# Fitting an antibody to a helix-turn-helix protein

The target is a helix-turn-helix DNA binding domain protein: MTTTETRPLHVIAREIRKTWPKVYFGAVPYLEAMAALGSVHDNYGYDSGDSIVRYFLSNASTWRGEDARRIKAELKAMVK

The starting binder is an antibody Fv, with heavy and light variable domains: VH: QVQLQESGPGLVKPSETLSLTCTVSGFSINVHLWHWVRQAPGKGLEWLGVITNRGTTKYNTPFTSRLTISVDTSKNQFSLKLSSVTAADTAVYYCARWGERGLDHWGQGTLVTVSS VL: EIVLTQSPDFQSVTPKEKVTITCRASQSIDKNLHWYQQKPDQSPKLLIKHASTLESGIPSRFSGSGSGTDFTLTINSLEAEDAATYYCQQTYDFRLTFGQGTKLEIK

Folding the sequences together gives this model.
Amino acid sequence: MTTTETRPLHVIAREIRKTWPKVYFGAVPYLEAMAALGSVHDNYGYDSGDSIVRYFLSNASTWRGEDARRIKAELKAMVK
Amino acid sequence: QVQLQESGPGLVKPSETLSLTCTVSGFSINVHLWHWVRQAPGKGLEWLGVITNRGTTKYNTPFTSRLTISVDTSKNQFSLKLSSVTAADTAVYYCARWGERGLDHWGQGTLVTVSS
Amino acid sequence: EIVLTQSPDFQSVTPKEKVTITCRASQSIDKNLHWYQQKPDQSPKLLIKHASTLESGIPSRFSGSGSGTDFTLTINSLEAEDAATYYCQQTYDFRLTFGQGTKLEIK
Repeated sequence: MTTTETRPLHVIAREIRKTWPKVYFGAVPYLEAMAALGSVHDNYGYDSGDSIVRYFLSNASTWRGEDARRIKAELKAMVK
Repeated sequence: QVQLQESGPGLVKPSETLSLTCTVSGFSINVHLWHWVRQAPGKGLEWLGVITNRGTTKYNTPFTSRLTISVDTSKNQFSLKLSSVTAADTAVYYCARWGERGLDHWGQGTLVTVSS
Repeated sequence: EIVLTQSPDFQSVTPKEKVTITCRASQSIDKNLHWYQQKPDQSPKLLIKHASTLESGIPSRFSGSGSGTDFTLTINSLEAEDAATYYCQQTYDFRLTFGQGTKLEIK
């Protein structure tokens, strides 16, 4: 039995836009790429979805609060 | 592996336009932020500007009237044009990629001399 | 404009010693401070990102600390290959700025 429940990346990206009103400029390209992806296993050009999420997280350190902690934890659980 | 390479004329006459191209290989230009930085001989690093994959630009304040940065995704290149140059624009020009919260990849740099 | 002031401008150092370089920002930039190494006739190389995170492939003798306005780059047990100019750089605002540089030479 293999039941995995993860939200699609594009759904998460939409929630990030709602909960981070002024997205840090360095995170914007990665957030936009996430909006085009279903999972960390998809590719965005030569980048894996896993890499795109890691780039987003690297650029999201100034995003703070309960929503930020929850969503970052969700994203970190998807990547190594 | 990501590699960046600057190209363009090494000598430009005063009042003319300095034009450089950065060719990106090993990675797609469509995702990251792409920067130009320069360094006058014996001086420190000066940020010039950035272009996004969507063509949105931001320029350092002293250059807003003279600087144009553009991207050509079909060639995996981005370019710099600096108009009305003077001797003060003599510098090594670097292209660089913003990735993991810093300029993590740099070209080798190209010296542009502004002289009559 | 966010001004970064490094100290010292120049330092002559002995191998195996601990070296400390500071960077002070004109306003709080949280941890949006990065360190670069530039050897003569080479491109800058990212050493430390986000004040304290070591870039992949950088020796563990390099470390960074600080938050707000005061930041430090430390080289524990300096090696001859560390002779270079070091720059801090902020990314709090999209208008990136660099410190003026600190040149380290080996005695």

Numbering runs sequentially along each chain rather than by an antibody scheme. Every structure here is a computed model, and every outcome is a prediction rather than a measurement.

The site is rich in aromatic rings. Target Y24 leads into a helix bearing F25, G26, V28, P29, Y30 and E32. A target loop supplies Y44 through D47, another helix offers Y55, S58 and N59, and the loop after it adds S61, T62 and R64. The heavy chain covers most of this surface, with salt bridges joining heavy R54 to target E32 and light D30 to target R64.

Each step makes one or more replacements in the parent, the best design so far.

## Around target Y24 and F25

Step 1 is light Y92L, in CDR-L3, and the variant's predicted grip on the target tightens. The tyrosine only grazes target Y24, and the leucine only grazes Y24 and T62. Elsewhere, however, heavy V50, T52 and T56 come to rest against target F25. The smaller side chain may let the antibody settle more closely around that ring. This variant becomes the parent.

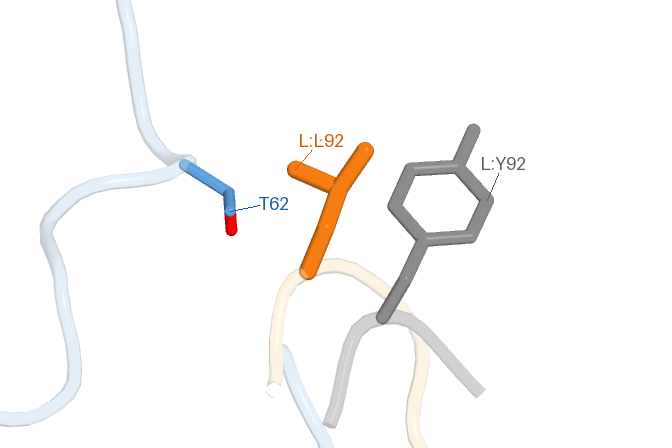
Light Y92L near target T62, with the old side chain in gray, the new one in orange and the target in blue. The close-ups each come from a single predicted structure, whose polar contacts are dashed; the discussion ignores those that don't recur across predictions.

Step 2 is heavy L33I, in CDR-H1, and owing to it the modelled complex weakens. Leucine lies against target F25, G26 and P29, whereas isoleucine keeps only P29. Heavy K58 and light F94 also lose packing nearby, and new hydrogen bonds from heavy S28 and R97 apparently do not compensate. Isoleucine branches closer to the backbone, a shape that seems to suit this helix less well. Leucine stays.

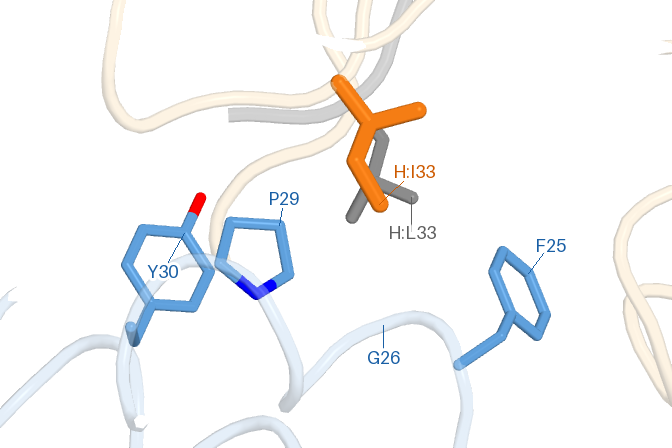
Heavy L33I beside target F25, G26, P29 and Y30.

## The salt bridges and surrounding loops

With heavy R54Y in CDR-H2, step 3, the binder is predicted to grip the target worse. Tyrosine still leans on target E32 but, being uncharged, cannot keep the salt bridge. That suggests the charge matters beyond simple contact, and the parent keeps its arginine.

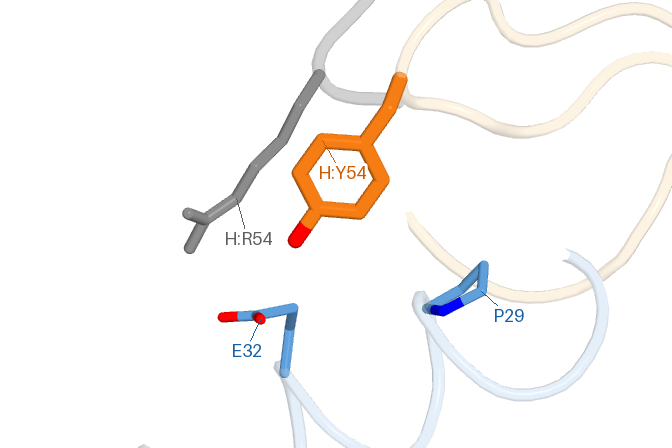
Heavy R54Y beside target P29 and E32.

Step 4 combines heavy N30A, heavy R54N and light F94L. Set against the parent, this variant is a far weaker predicted binder. Heavy position 30 loses a faint contact with target Y44. Heavy N54 merely brushes target V28 and E32, with no salt bridge, although heavy N53 gains a hydrogen bond to E32.

In CDR-L3, light L94 holds target Y24 and F25 but lets go of G26. Light T91 also loses its backbone hydrogen bond to target Y24, and heavy S28 comes off target Y46. The missing charge is a likely contributor, but the effects cannot be separated, and all are discarded.

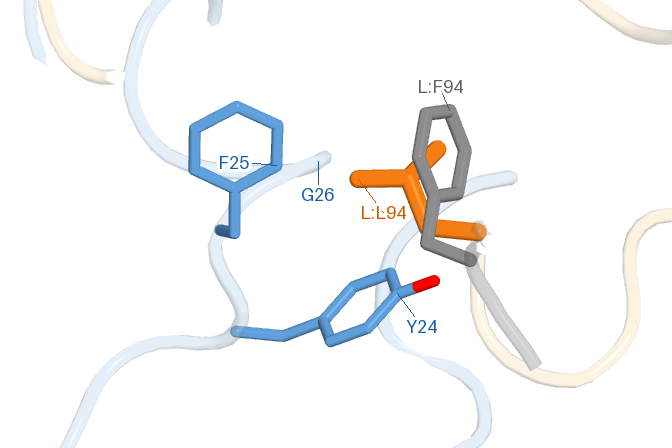
Light F94L near target Y24, F25 and G26, with the old binder laid onto the new pose.

After step 5, heavy H32V, L33M and R54I, predicted binding deteriorates sharply. In the parent, heavy H32 hydrogen-bonds to target Y30 and sits against Y30 and Y55, heavy L33 covers the helix, and heavy R54 pairs with target E32. The variant cannot be placed reliably on the target, so its contacts are unknown. Valine and isoleucine lack the polar groups that the hydrogen bond and salt bridge need, which may explain part of the drop. The parent stands.

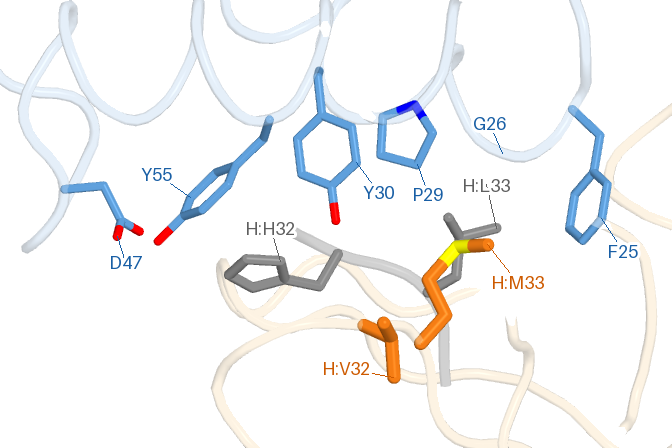
Heavy L33M and H32V with target F25, G26, P29, Y30, D47 and Y55.

Step 6 brings heavy R54E, light D30F and light F94L, and the predicted grip loosens greatly. Again, no dependable arrangement of the complex emerges. In the parent's geometry, glutamate would face the like charge of target E32, phenylalanine in CDR-L1 could not form a salt bridge with target R64, and leucine would replace the ring lying along target Y24 to G26. Disrupted charge pairing is a plausible cause, and none of these replacements is kept.

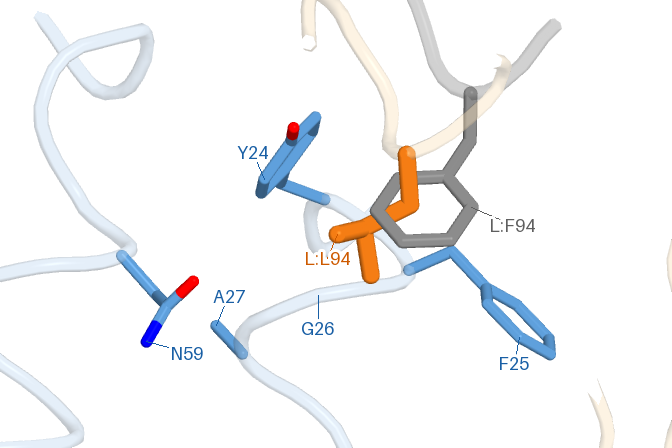
Light F94L near target Y24, F25, G26, A27 and N59, with the variant laid onto the earlier design's pose.

## The loops flanking target F25

Owing to heavy T56R in CDR-H2, step 7, the modelled complex strengthens. Threonine and arginine both press on target F25, so the contacts alone do not explain the gain. Arginine's long chain and flat, charged tip may cover an aromatic ring more effectively. Heavy R56 is carried forward.

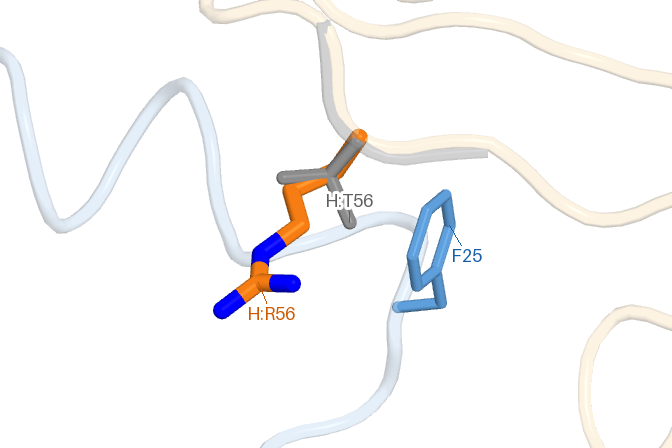
Heavy T56R beside target F25.

With light R95P in CDR-L3, step 8, the binder is expected to hold the target less well. Neither residue makes lasting contact with it. Yet heavy T52 comes off target F25 and P29, and heavy R56 leaves F25, while heavy W98 gains packing against target Y24 to G26. Proline restricts the backbone and may shift how the neighbouring loops meet the helix. The parent is retained.

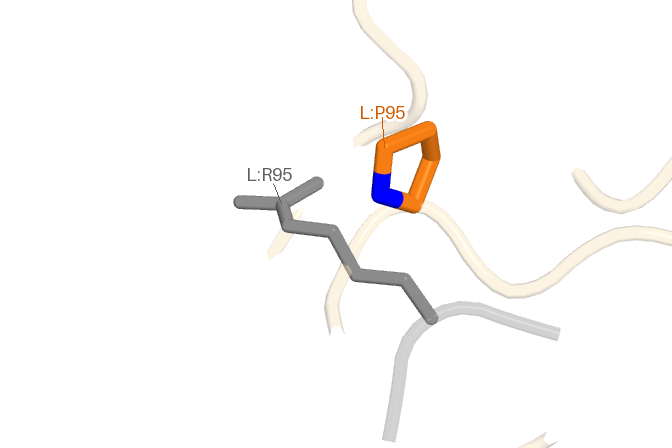
Light R95P, with no target residue close enough to be drawn.

## CDR-H3 and target Y30, Y55 and N59

Step 9 joins heavy W98S with light I29V and D93K. Compared with the parent, this variant is a stronger predicted binder. Heavy S98 keeps the backbone hydrogen bond to target Y30 but gives up tryptophan's bond to target N59. Light position 29 has no steady contact before or after, and light position 93 loses a glancing one with target Y24.

Meanwhile, heavy F27 gains packing on target Y46, heavy E100 meets target S58, and heavy R101 hydrogen-bonds to target Y24. Removing the bulky tryptophan may let CDR-H3 settle, but no single replacement can take the credit. All three enter the parent.

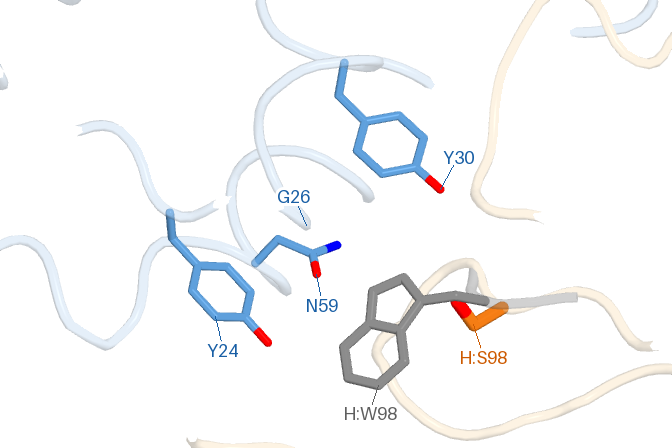
Heavy W98S among target Y24, G26, Y30 and N59.

After step 10, heavy N30G, K58I and G99I, computed binding deteriorates. Heavy G30 still skims target Y44, though no longer G45, and heavy I58 touches target F25 as lysine does. Heavy I99 keeps the backbone bond to target N59 and adds packing on Y55. However, heavy S98 loses its backbone bond to target Y30, and heavy F27 leaves target D47. A branched residue in place of glycine may strain CDR-H3, though the other replacements could contribute. The set is dropped.

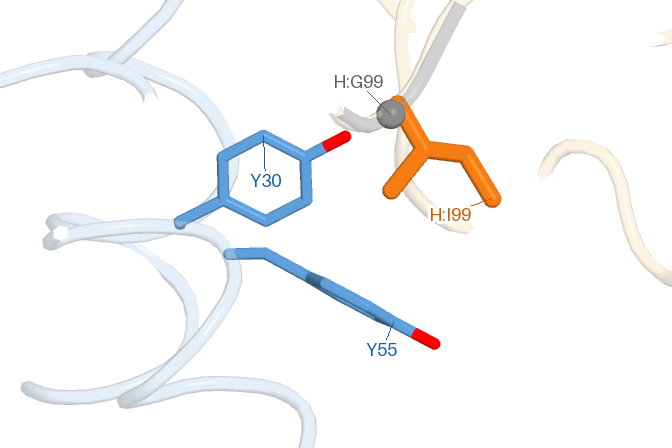
Heavy G99I beside target Y30 and Y55.

## Packing against the target's aromatic rings

Step 11 is light F94I, and the predicted grip neither tightens nor loosens. Isoleucine rests on target Y24 and F25 as phenylalanine does, although heavy R101 loses its hydrogen bond to target Y24. A hydrophobic side chain without a ring seems sufficient here, but the parent keeps phenylalanine.

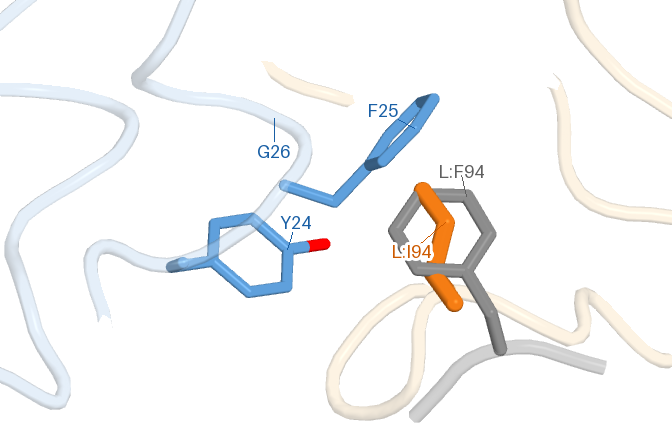
Light F94I beside target Y24, F25 and G26.

Step 12 is heavy V50F, in CDR-H2, and as a result the modelled complex weakens. Both side chains contact target F25, but heavy R56 now loses target V28 and heavy F27 loses target D47. The larger ring probably crowds a space that valine already fills, nudging other contacts apart. Valine stays.

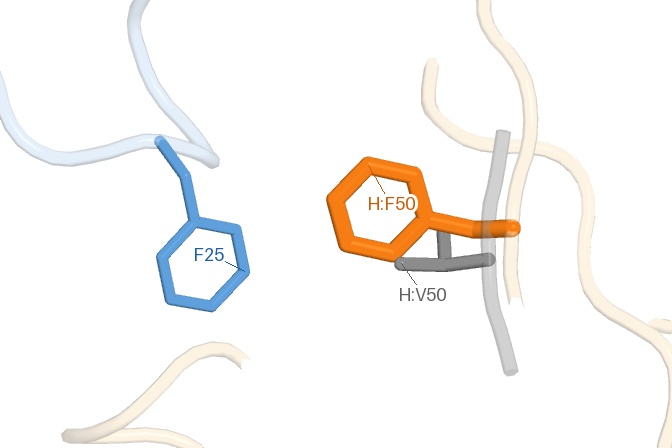
Heavy V50F beside target F25.

With heavy G99N, step 13, the binder is predicted to grip the target about the same. Asparagine preserves the backbone bond to target N59 and reaches Y55, while heavy R56 slips off target V28. This position apparently tolerates a side chain, but the added contact brings no net benefit, and glycine remains.

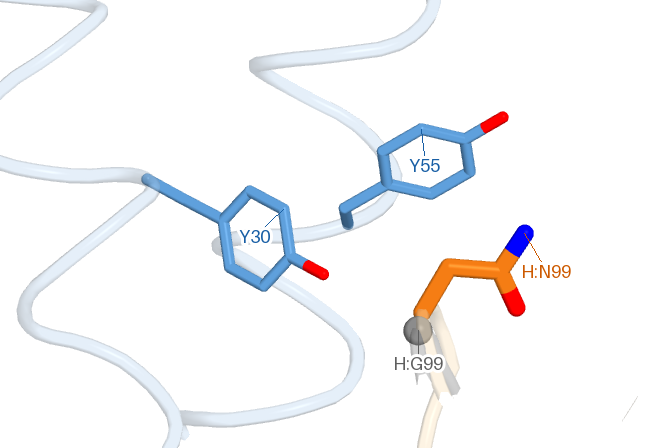
Heavy G99N beside target Y30 and Y55.

The heavy T57W variant of step 14, set against the parent, is an equivalent predicted binder. Either residue at this CDR-H2 position only brushes target F25, so the extra bulk seems to add little to the interface. It is not adopted.

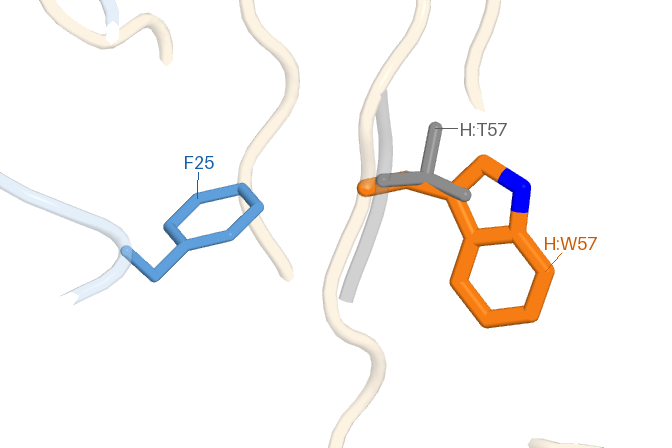
Heavy T57W near target F25.

After heavy F27L in CDR-H1, step 15, predicted binding remains comparable. Phenylalanine spans target Y46 and D47, whereas leucine touches only Y46. The D47 contact therefore looks dispensable, which argues against blaming its loss alone for steps 10 and 12. The parent is unchanged.

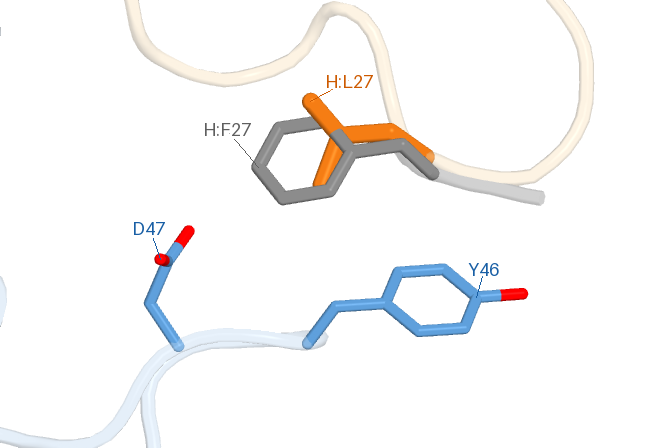
Heavy F27L beside target Y46 and D47.

## The whole interface

The best design comes from step 9 and carries heavy T56R and W98S with light I29V, Y92L and D93K. It is predicted to bind far better than the starting antibody.

Its sequence is: VH: QVQLQESGPGLVKPSETLSLTCTVSGFSINVHLWHWVRQAPGKGLEWLGVITNRGRTKYNTPFTSRLTISVDTSKNQFSLKLSSVTAADTAVYYCARSGERGLDHWGQGTLVTVSS VL: EIVLTQSPDFQSVTPKEKVTITCRASQSVDKNLHWYQQKPDQSPKLLIKHASTLESGIPSRFSGSGSGTDFTLTINSLEAEDAATYYCQQTLKFRLTFGQGTKLEIK

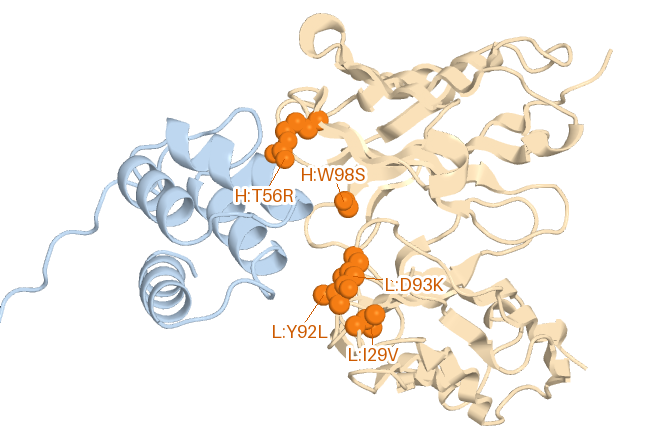
The final complex, with the target in pale blue, the binder in pale orange and side chains that differ from the start as orange spheres.

The predictions favor a binder that closely surrounds target F25 and its helix. That means leucine at heavy 33, compact side chains at heavy 50 and 52, arginine at heavy 56, and a hydrophobic residue such as phenylalanine or isoleucine at light 94. At the fringe, they prefer leucine to tyrosine at light 92.

They also favor a positive charge at heavy 54, opposite target E32. The best model keeps heavy H32 hydrogen-bonded to target Y30 and acidic light D30 paired with target R64, although neither is tested alone. In CDR-H3, small residues at heavy 98 and 99 make backbone bonds to target Y30 and N59, while heavy R101 hydrogen-bonds to target Y24, S58 and S61.

The changes to avoid, by these predictions, are removing the charge at heavy 54, branching near the backbone at heavy 33, a bulky ring at heavy 50 and proline at light 95.